The target is a blue (type 1) copper domain-containing protein from Ginsengibacter hankyongi, possibly just one domain of it.

Target sequence: MFVSFSCSKSGNTPANNGTGGTGVTPGTVSIANMAFGPSSLTVKVGTTVTWKNNDGYAHTVTSDDGTSFNSGNIGGGASYSYVTKTAGTFAYHCNIHSGMTATLVVTQ

Starting minibinder sequence: QSLAELEARLARFASVDLEKLLEDEKDFDQFLDALQRLVRRIRAAGYARSSRIRRDIRRMRRKLRRALRRNRGRPRIQRRIRENLRFLSQ

Backbone model:
């Protein structure tokens, strides 16, 4: 089986779908020690953002606006991905551990 | 690790919603194991008498006692909680 990928138009931060749906350079947020790292991540619209849970117990990635993204429980060692759709600043939190907060900044 | 760093980490543990963790018993076990490791580190560093450490240990113990009352039909979970309560009382 032959698979073709198009990878083009990466700026300073590679963007998902830079060539019509095949962008492959996602932003990554680590969940460790009950914190999001980095606490603020900036990506372009269309970027796939992936949260990797490096703690042994569940966390969530829940947007504060209640609508933009909601992972549900991300078990220990699991990941959650979200493809950014609109520009803006999106505060989010873990719904299980109060005080676990971060920001996703999406630029055009 | 500094006292301030260990206090901040313990406060994050004490902020937990145990009912949400108990949706998966493996997550609950891993959380309690991580809490125990943190408390051992605090004790080894000589910080057990910090007022913030003592406050957050009390908060965690109250949450664990509530979980005992709410999970009477789960004997393995109850044993795990009682073990942790004994550990936190040291």
């Amino acid at each position: 089986m032959f698979v073709s990928f198009s990878c083009s138009k990466s700026g300073n931060t590679p963007a998902n779908n830079g060539t019509g749906g095949t962008g492959v350079t996602p932003g990554t947020v680590s969940i460790a020690n009950m914190a999001f790292g980095p606490s603020s991540l900036t990506v372009k619209v269309g970027t796939t953002v992936t949260w990797k849970n490096n703690d042994g117990y569940a966390h969530t990635v829940t947007s504060d606006d209640g609508t933009s993204f909601n992972s549900g429980n991300i078990g220990g060692g699991a990941s959650y991905s979200y493809v950014t759709k609109t520009a803006g600043t999106f505060a989010y939190h873990c719904n299980i551990h109060s005080g676990m907060t971060a920001t996703l900044v999406v630029t055009q | 690790q500094s006292l301030a760093e260990l206090e901040a980490r313990l406060a994050r543990f004490a902020s937990v919603d145990l009912e949400k963790l108990l949706e998966d018993e493996k997550d609950f076990d891993q959380f309690l194991d991580a809490l125990q490791r943190l408390v051992r580190r605090i004790r080894a560093a000589g910080y057990a008498r910090s007022s913030r450490i003592r406050r957050d240990i009390r908060r965690m113990r109250r949450k664990l006692r509530r979980a005992l009352r709410r999970n009477r039909g789960r004997p393995r979970i109850q044993r795990r909680i009682r073990e942790n309560l004994r550990f936190l009382s040291q």

Every structure and every verdict on binding here comes from prediction, not measurement.

Step 1 makes two mutations in the starting design, our first template: R12K and D27Q. The binder's Arg12 rests on target Met34 and hydrogen-bonds to its backbone, while Asp27 lies against target Tyr57 and Ala58 and bonds to the Ala58 backbone. Computed binding goes down sharply. No reliable bound arrangement emerges, so we cannot say which mutation is responsible, and we keep neither.

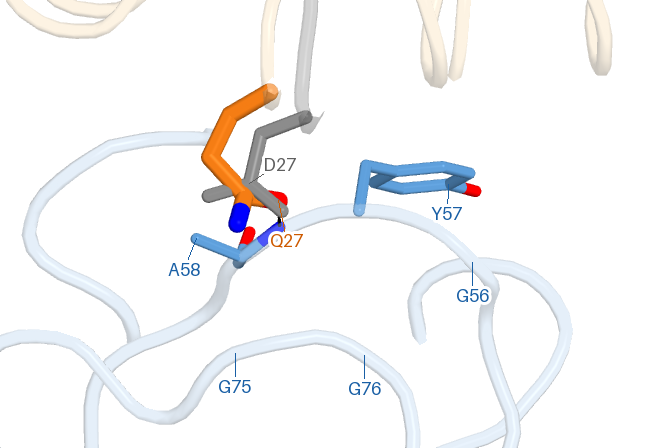
D27Q beside target Gly56, Tyr57 and Ala58, with the old side chain gray, the new one orange and target residues blue. These views use one predicted model apiece and draw its polar contacts as dashes; a bond that most other predictions lack is treated as absent in the text.

Step 2 tries F13S and S15T in the first helix, where Phe13 touches target Met34 and Ser15 hydrogen-bonds to the backbone of target Ser98. The pair is predicted to be very harmful, and the binder's placement becomes uncertain. Losing a hydrophobic ring beside the methionine is a plausible cause, although the threonine could contribute.

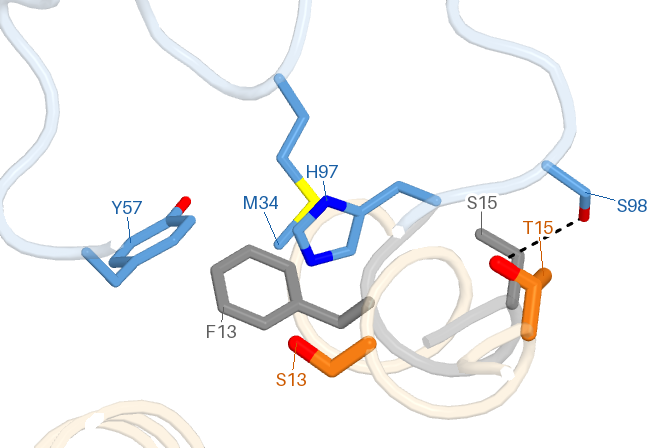
F13S and S15T near target Met34, Tyr57, His97 and Ser98.

Step 3 combines F13W, D17W, F31N and A34Y. Both phenylalanines touch target Met34, the binder's Phe31 and Ala34 meet target Tyr57, and Asp17, in a loop, shares a backbone hydrogen bond with target Ile96. Computed binding falls a long way, leaving no dependable complex to inspect. Enlarging three side chains while removing a ring may spoil the fit in several places.

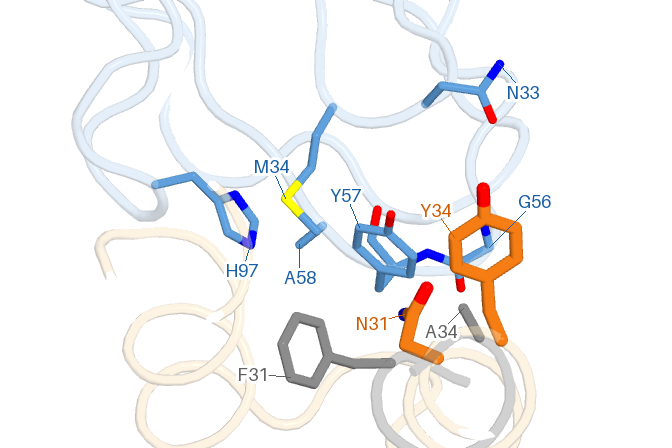
F31N and A34Y, overlaid on the template's pose, near target Met34, Tyr57 and Ala58.

Step 4 is D27E alone, at the third-helix aspartate that sits against target Tyr57 and Ala58. This is predicted to be highly harmful, and the binder has no clear docking position. The charge is the same and the side chain just one carbon longer, so reach and shape probably matter here.

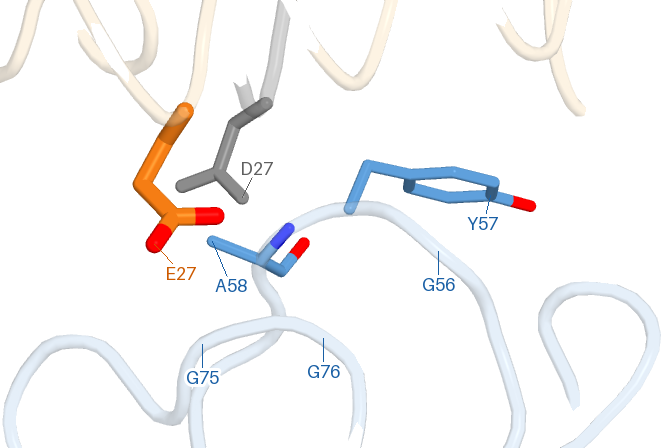
D27E beside target Gly56, Tyr57 and Ala58.

Step 5 moves one turn along that helix for Q30D, where the glutamine lies over target Gly56 and Tyr57. Computed binding goes up, and this becomes the template. Asp30 touches only Tyr57, and the surroundings adjust: binder Phe13 reaches target Tyr57, Asp17 settles against target Ile96, and Asp27 trades its hydrogen bond to target Ala58 for one to Asn73. Binder Lys20 loses its hydrogen bonds to target Asn95. The shorter side chain may let the whole binder seat a little differently.

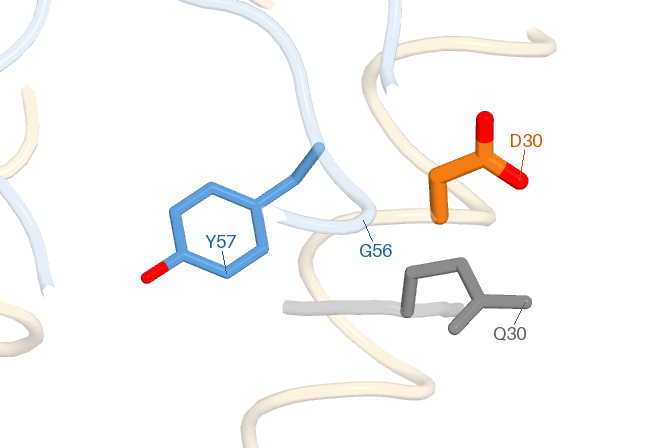
Q30D beside target Gly56 and Tyr57.

Step 6 brings A8E, R9Q, S15M and Q36R. The binder's Ala8 and Gln36 have no lasting contact, Arg9 grazes target Asn33 and Tyr57, and Ser15 touches target Ser98 and bonds to its backbone. The set is predicted to be harmless but no real help, so the template stays. Met15 touches Ser98 without the hydrogen bond, and the other three make no stable contact. That bond seems dispensable, unless something else in the set makes up for it.

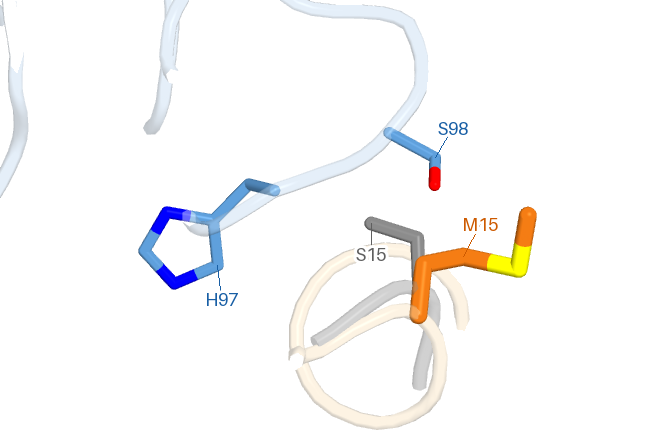
S15M near target His97 and Ser98.

Step 7 pairs R12K with K20L. In this template Arg12 lies on target Met34 and bonds to the backbone of Asn33, while Lys20, in the second helix, touches target Asn95. Together they are predicted to be helpful, and both are carried forward. Lys12 keeps the arginine's contacts, and Leu20 covers target Ile96 as well as Asn95. Leucine against isoleucine is a natural hydrophobic match, though neither mutation is tested alone. Since lysine is acceptable at 12 here, suspicion for step 1 shifts toward D27Q.

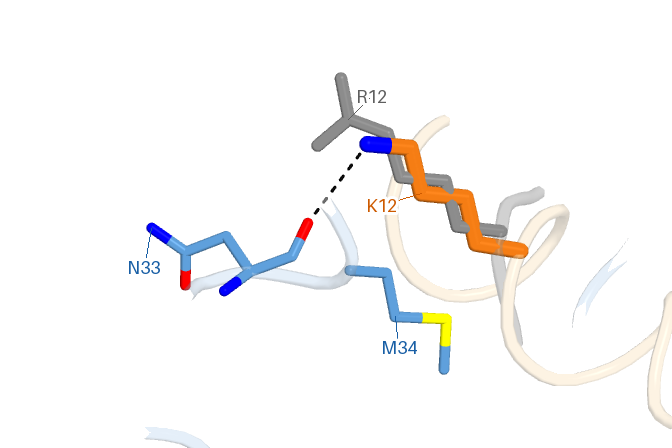
R12K beside target Asn33 and Met34.

Step 8 is A34Q, at the third-helix alanine that meets target Tyr57. Computed binding drops steeply. Gln34 still touches the tyrosine, so the contacts do not explain the loss. Perhaps a methyl group fits beside that ring where a longer, polar side chain is awkward.

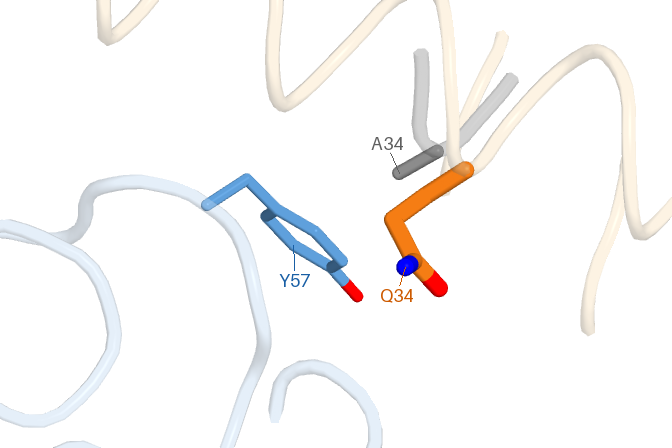
A34Q beside target Tyr57.

Step 9 introduces F13L and S15Y. Binder Phe13 now bridges target Met34 and Tyr57, whereas Ser15 only brushes target Ile96, His97 and Ser98. The prediction is that this does great harm, and no trustworthy pose results. Leucine is hydrophobic but may be unable to span both partners as a flat ring does; the bulky tyrosine could also interfere.

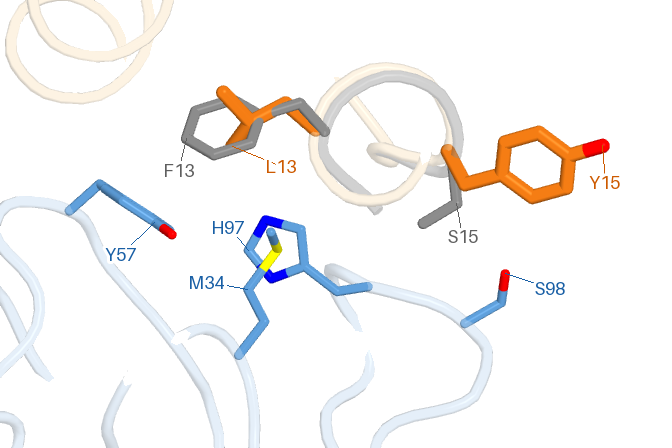
F13L and S15Y near target Met34, Tyr57, His97 and Ser98.

Step 10 makes L3E, K12R, L20K and D24E. Binder Leu3 and Asp24 have no regular partner, Lys12 engages target Asn33 and Met34, and Leu20 covers target Asn95 and Ile96. Computed binding goes down. Arg12 keeps Met34 but lacks the Asn33 bond, and Lys20 bonds to the Asn95 backbone but gives up Ile96. Neither glutamate engages the target, so undoing step 7 is the likely cause.

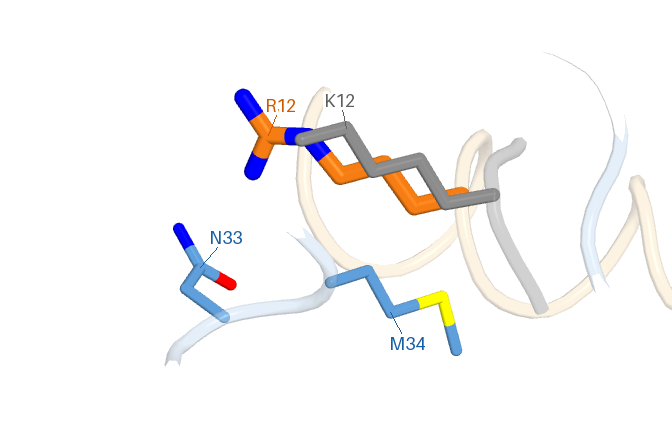
K12R beside target Asn33 and Met34.

Step 11 swaps two aspartates for hydrophobic residues, with D17L and D30V. Asp17 leans on target Ile96 and pairs with its backbone, and Asp30 touches target Tyr57. Down goes computed binding, by a wide margin, and the complex cannot be placed with confidence. Leucine could in principle make the same backbone bond, so aspartate may help shape the loop. Alternatively, the branched valine may sit poorly in the helix.

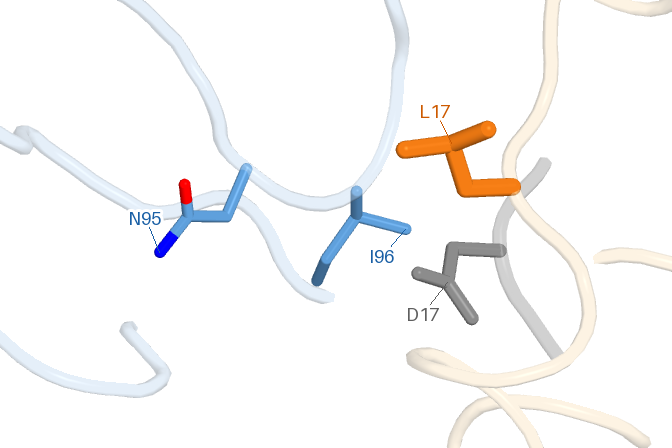
D17L near target Asn95 and Ile96.

Step 12 tries S15D and D30E. Ser15 skims the target's Ile96 to Ser98 stretch, and Asp30 rests on target Tyr57. These mutations are predicted to be strongly harmful. Asp15 remains marginal, while Glu30 reaches target Gly56 as well as Tyr57, just as the original glutamine did. That fits a preference for a short side chain at 30, but the new negative charge at 15 may also cost something.

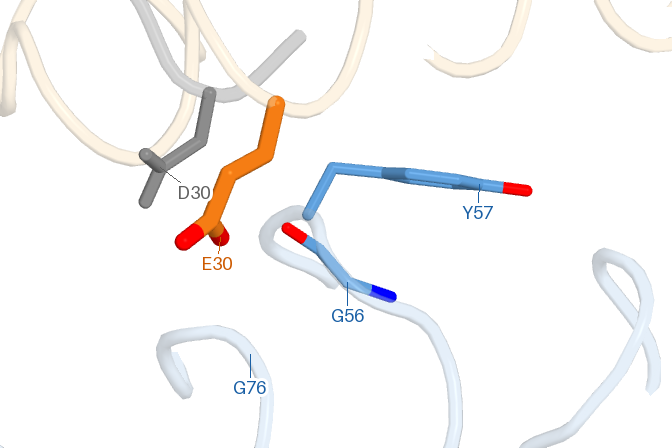
D30E near target Gly56, Tyr57 and Gly76.

Step 13 combines R9H, F13L, L20F and L21Y. In the template, Arg9 hydrogen-bonds to target Asn33, Phe13 spans target Met34 and Tyr57, and both leucines meet target Ile96, with Leu20 also on Asn95. Computed binding ends up far lower, with no convincing bound structure. Two aromatic rings may crowd Ile96, and F13L, shared with step 9, is another suspect.

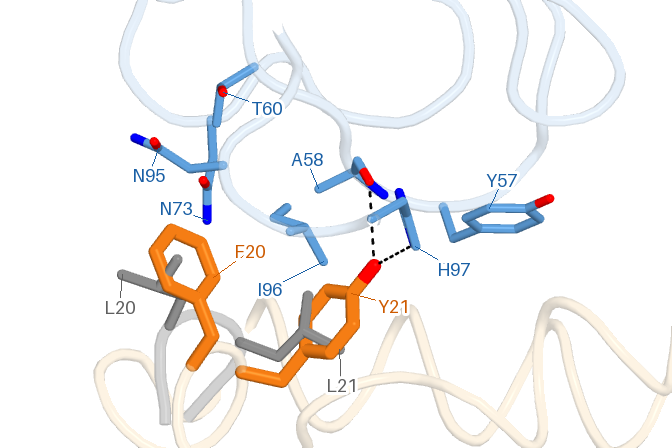
L20F and L21Y near target Asn95, Ile96 and His97.

Step 14 makes K12R and D27S. Lys12 contacts target Asn33 and Met34, and Asp27 touches target Ala58 and hydrogen-bonds to Asn73. We see a large fall in computed binding. Arg12 preserves the lysine's contacts, but Ser27 loses Asn73, instead touching target Tyr57 and bonding to the Ala58 backbone. Binder Phe13 leaves Tyr57, while Asp30 gains target Gly56 and Phe31 gains target Met34. This resembles the starting arrangement, suggesting that aspartate at 27 helps hold the newer seating, though the arginine may share the blame.

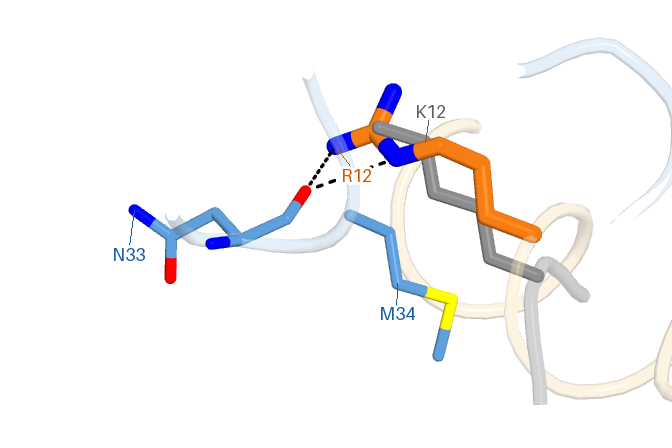
K12R with target Asn33 and Met34.

Step 15 is F13Y, adding a hydroxyl to the ring that lies against target Met34 and Tyr57. It is predicted to be harmful. Tyr13 keeps both partners, so the contacts offer no explanation. One possibility is that the polar hydroxyl is partly shielded from water without gaining a hydrogen bond in return.

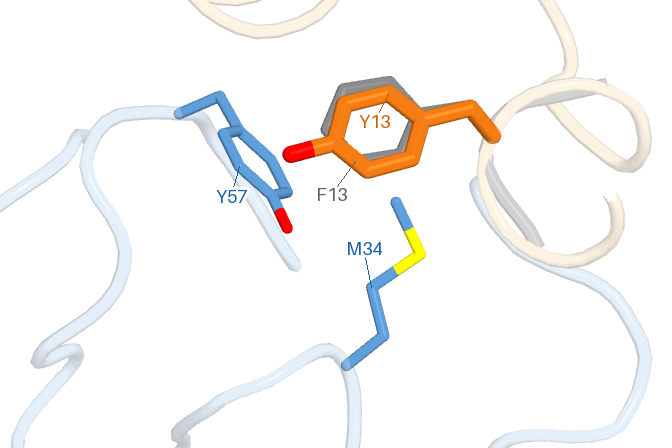
F13Y beside target Met34 and Tyr57.

Step 16 reverses a charge with K12E, where lysine lies along target Met34 and bonds to the Asn33 backbone. Computed binding goes down heavily. Glu12 still touches Met34, but the hydrogen bond is gone. Lysine and arginine can donate to a backbone carbonyl and glutamate cannot, which, together with the changed charge, probably accounts for the loss.

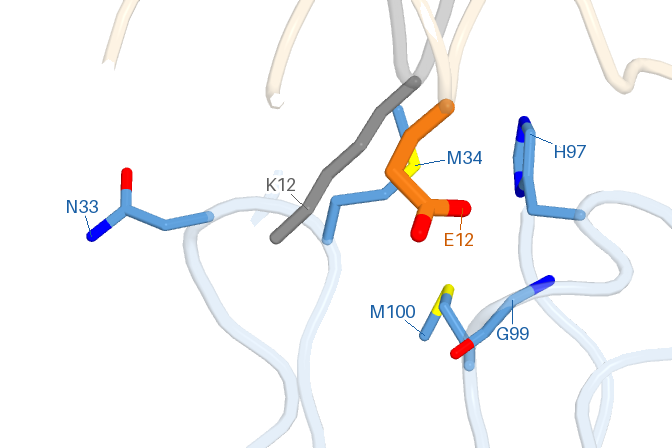
K12E near target Asn33, Met34 and His97.

Step 17 brings R9Q, S15H, M60L and N84Q. Arg9 bonds to target Asn33, Ser15 lightly brushes target Ile96 to Ser98, and Met60 and Asn84, in the binder's fourth and fifth helices, have no persistent target contact. Computed binding rises, and all four mutations are kept. His15 makes a backbone-to-backbone hydrogen bond with Ser98, Gln9 lets go of Asn33, and Leu60 and Gln84 stay out of the interface. Histidine may position the binder's backbone more favorably, but indirect effects from the other three cannot be excluded.

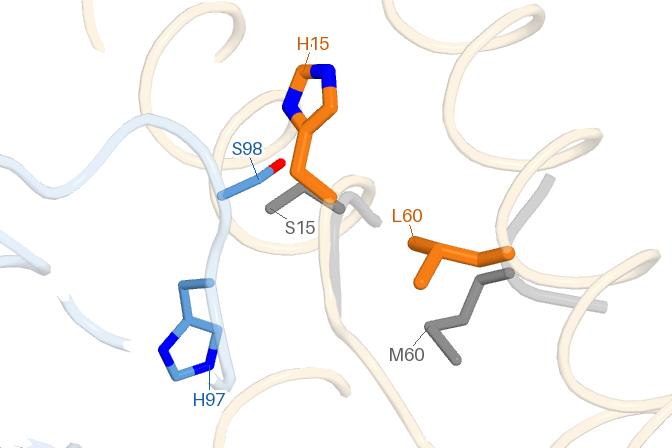
S15H and M60L, with target His97 and Ser98.

That design is the best overall. It carries R9Q, R12K, S15H, K20L, Q30D, M60L and N84Q, its modelled interface is confident, and its computed binding is far above that of the start.

Final sequence: QSLAELEAQLAKFAHVDLELLLEDEKDFDDFLDALQRLVRRIRAAGYARSSRIRRDIRRLRRKLRRALRRNRGRPRIQRRIREQLRFLSQ

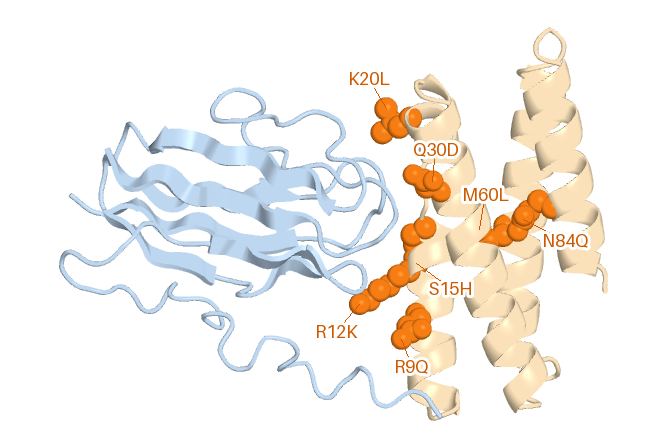
The final complex, with the target pale blue, the binder pale orange and side chains that differ from the start as orange spheres.

So what does this target want? The predictions favor close hydrophobic packing on its loops, around Met34, Tyr57 and Ile96, edged with hydrogen bonds that go mostly to backbone. On the binder's first helix, that means phenylalanine at 13 to bridge target Met34 and Tyr57, and a positively charged donor at 12, lysine in the best design, for the target's Asn33 backbone. Further along, binder His15 and Asp17 pair with the backbones of target Ser98 and Ile96, Val16 covers target His97, and leucines at 20 and 21 meet Ile96.

On the third helix, the predictions favor aspartate at 27 to reach target Asn73, and a short aspartate at 30, phenylalanine at 31 and a small alanine at 34 around target Tyr57. The clearest things to avoid, each predicted to be harmful alone, are glutamate at 12 or 27, tyrosine at 13 and glutamine at 34. Hydrophobic replacements at 17 and aromatic rings at 20 and 21 also look unfavorable, though that evidence comes only from combined mutations.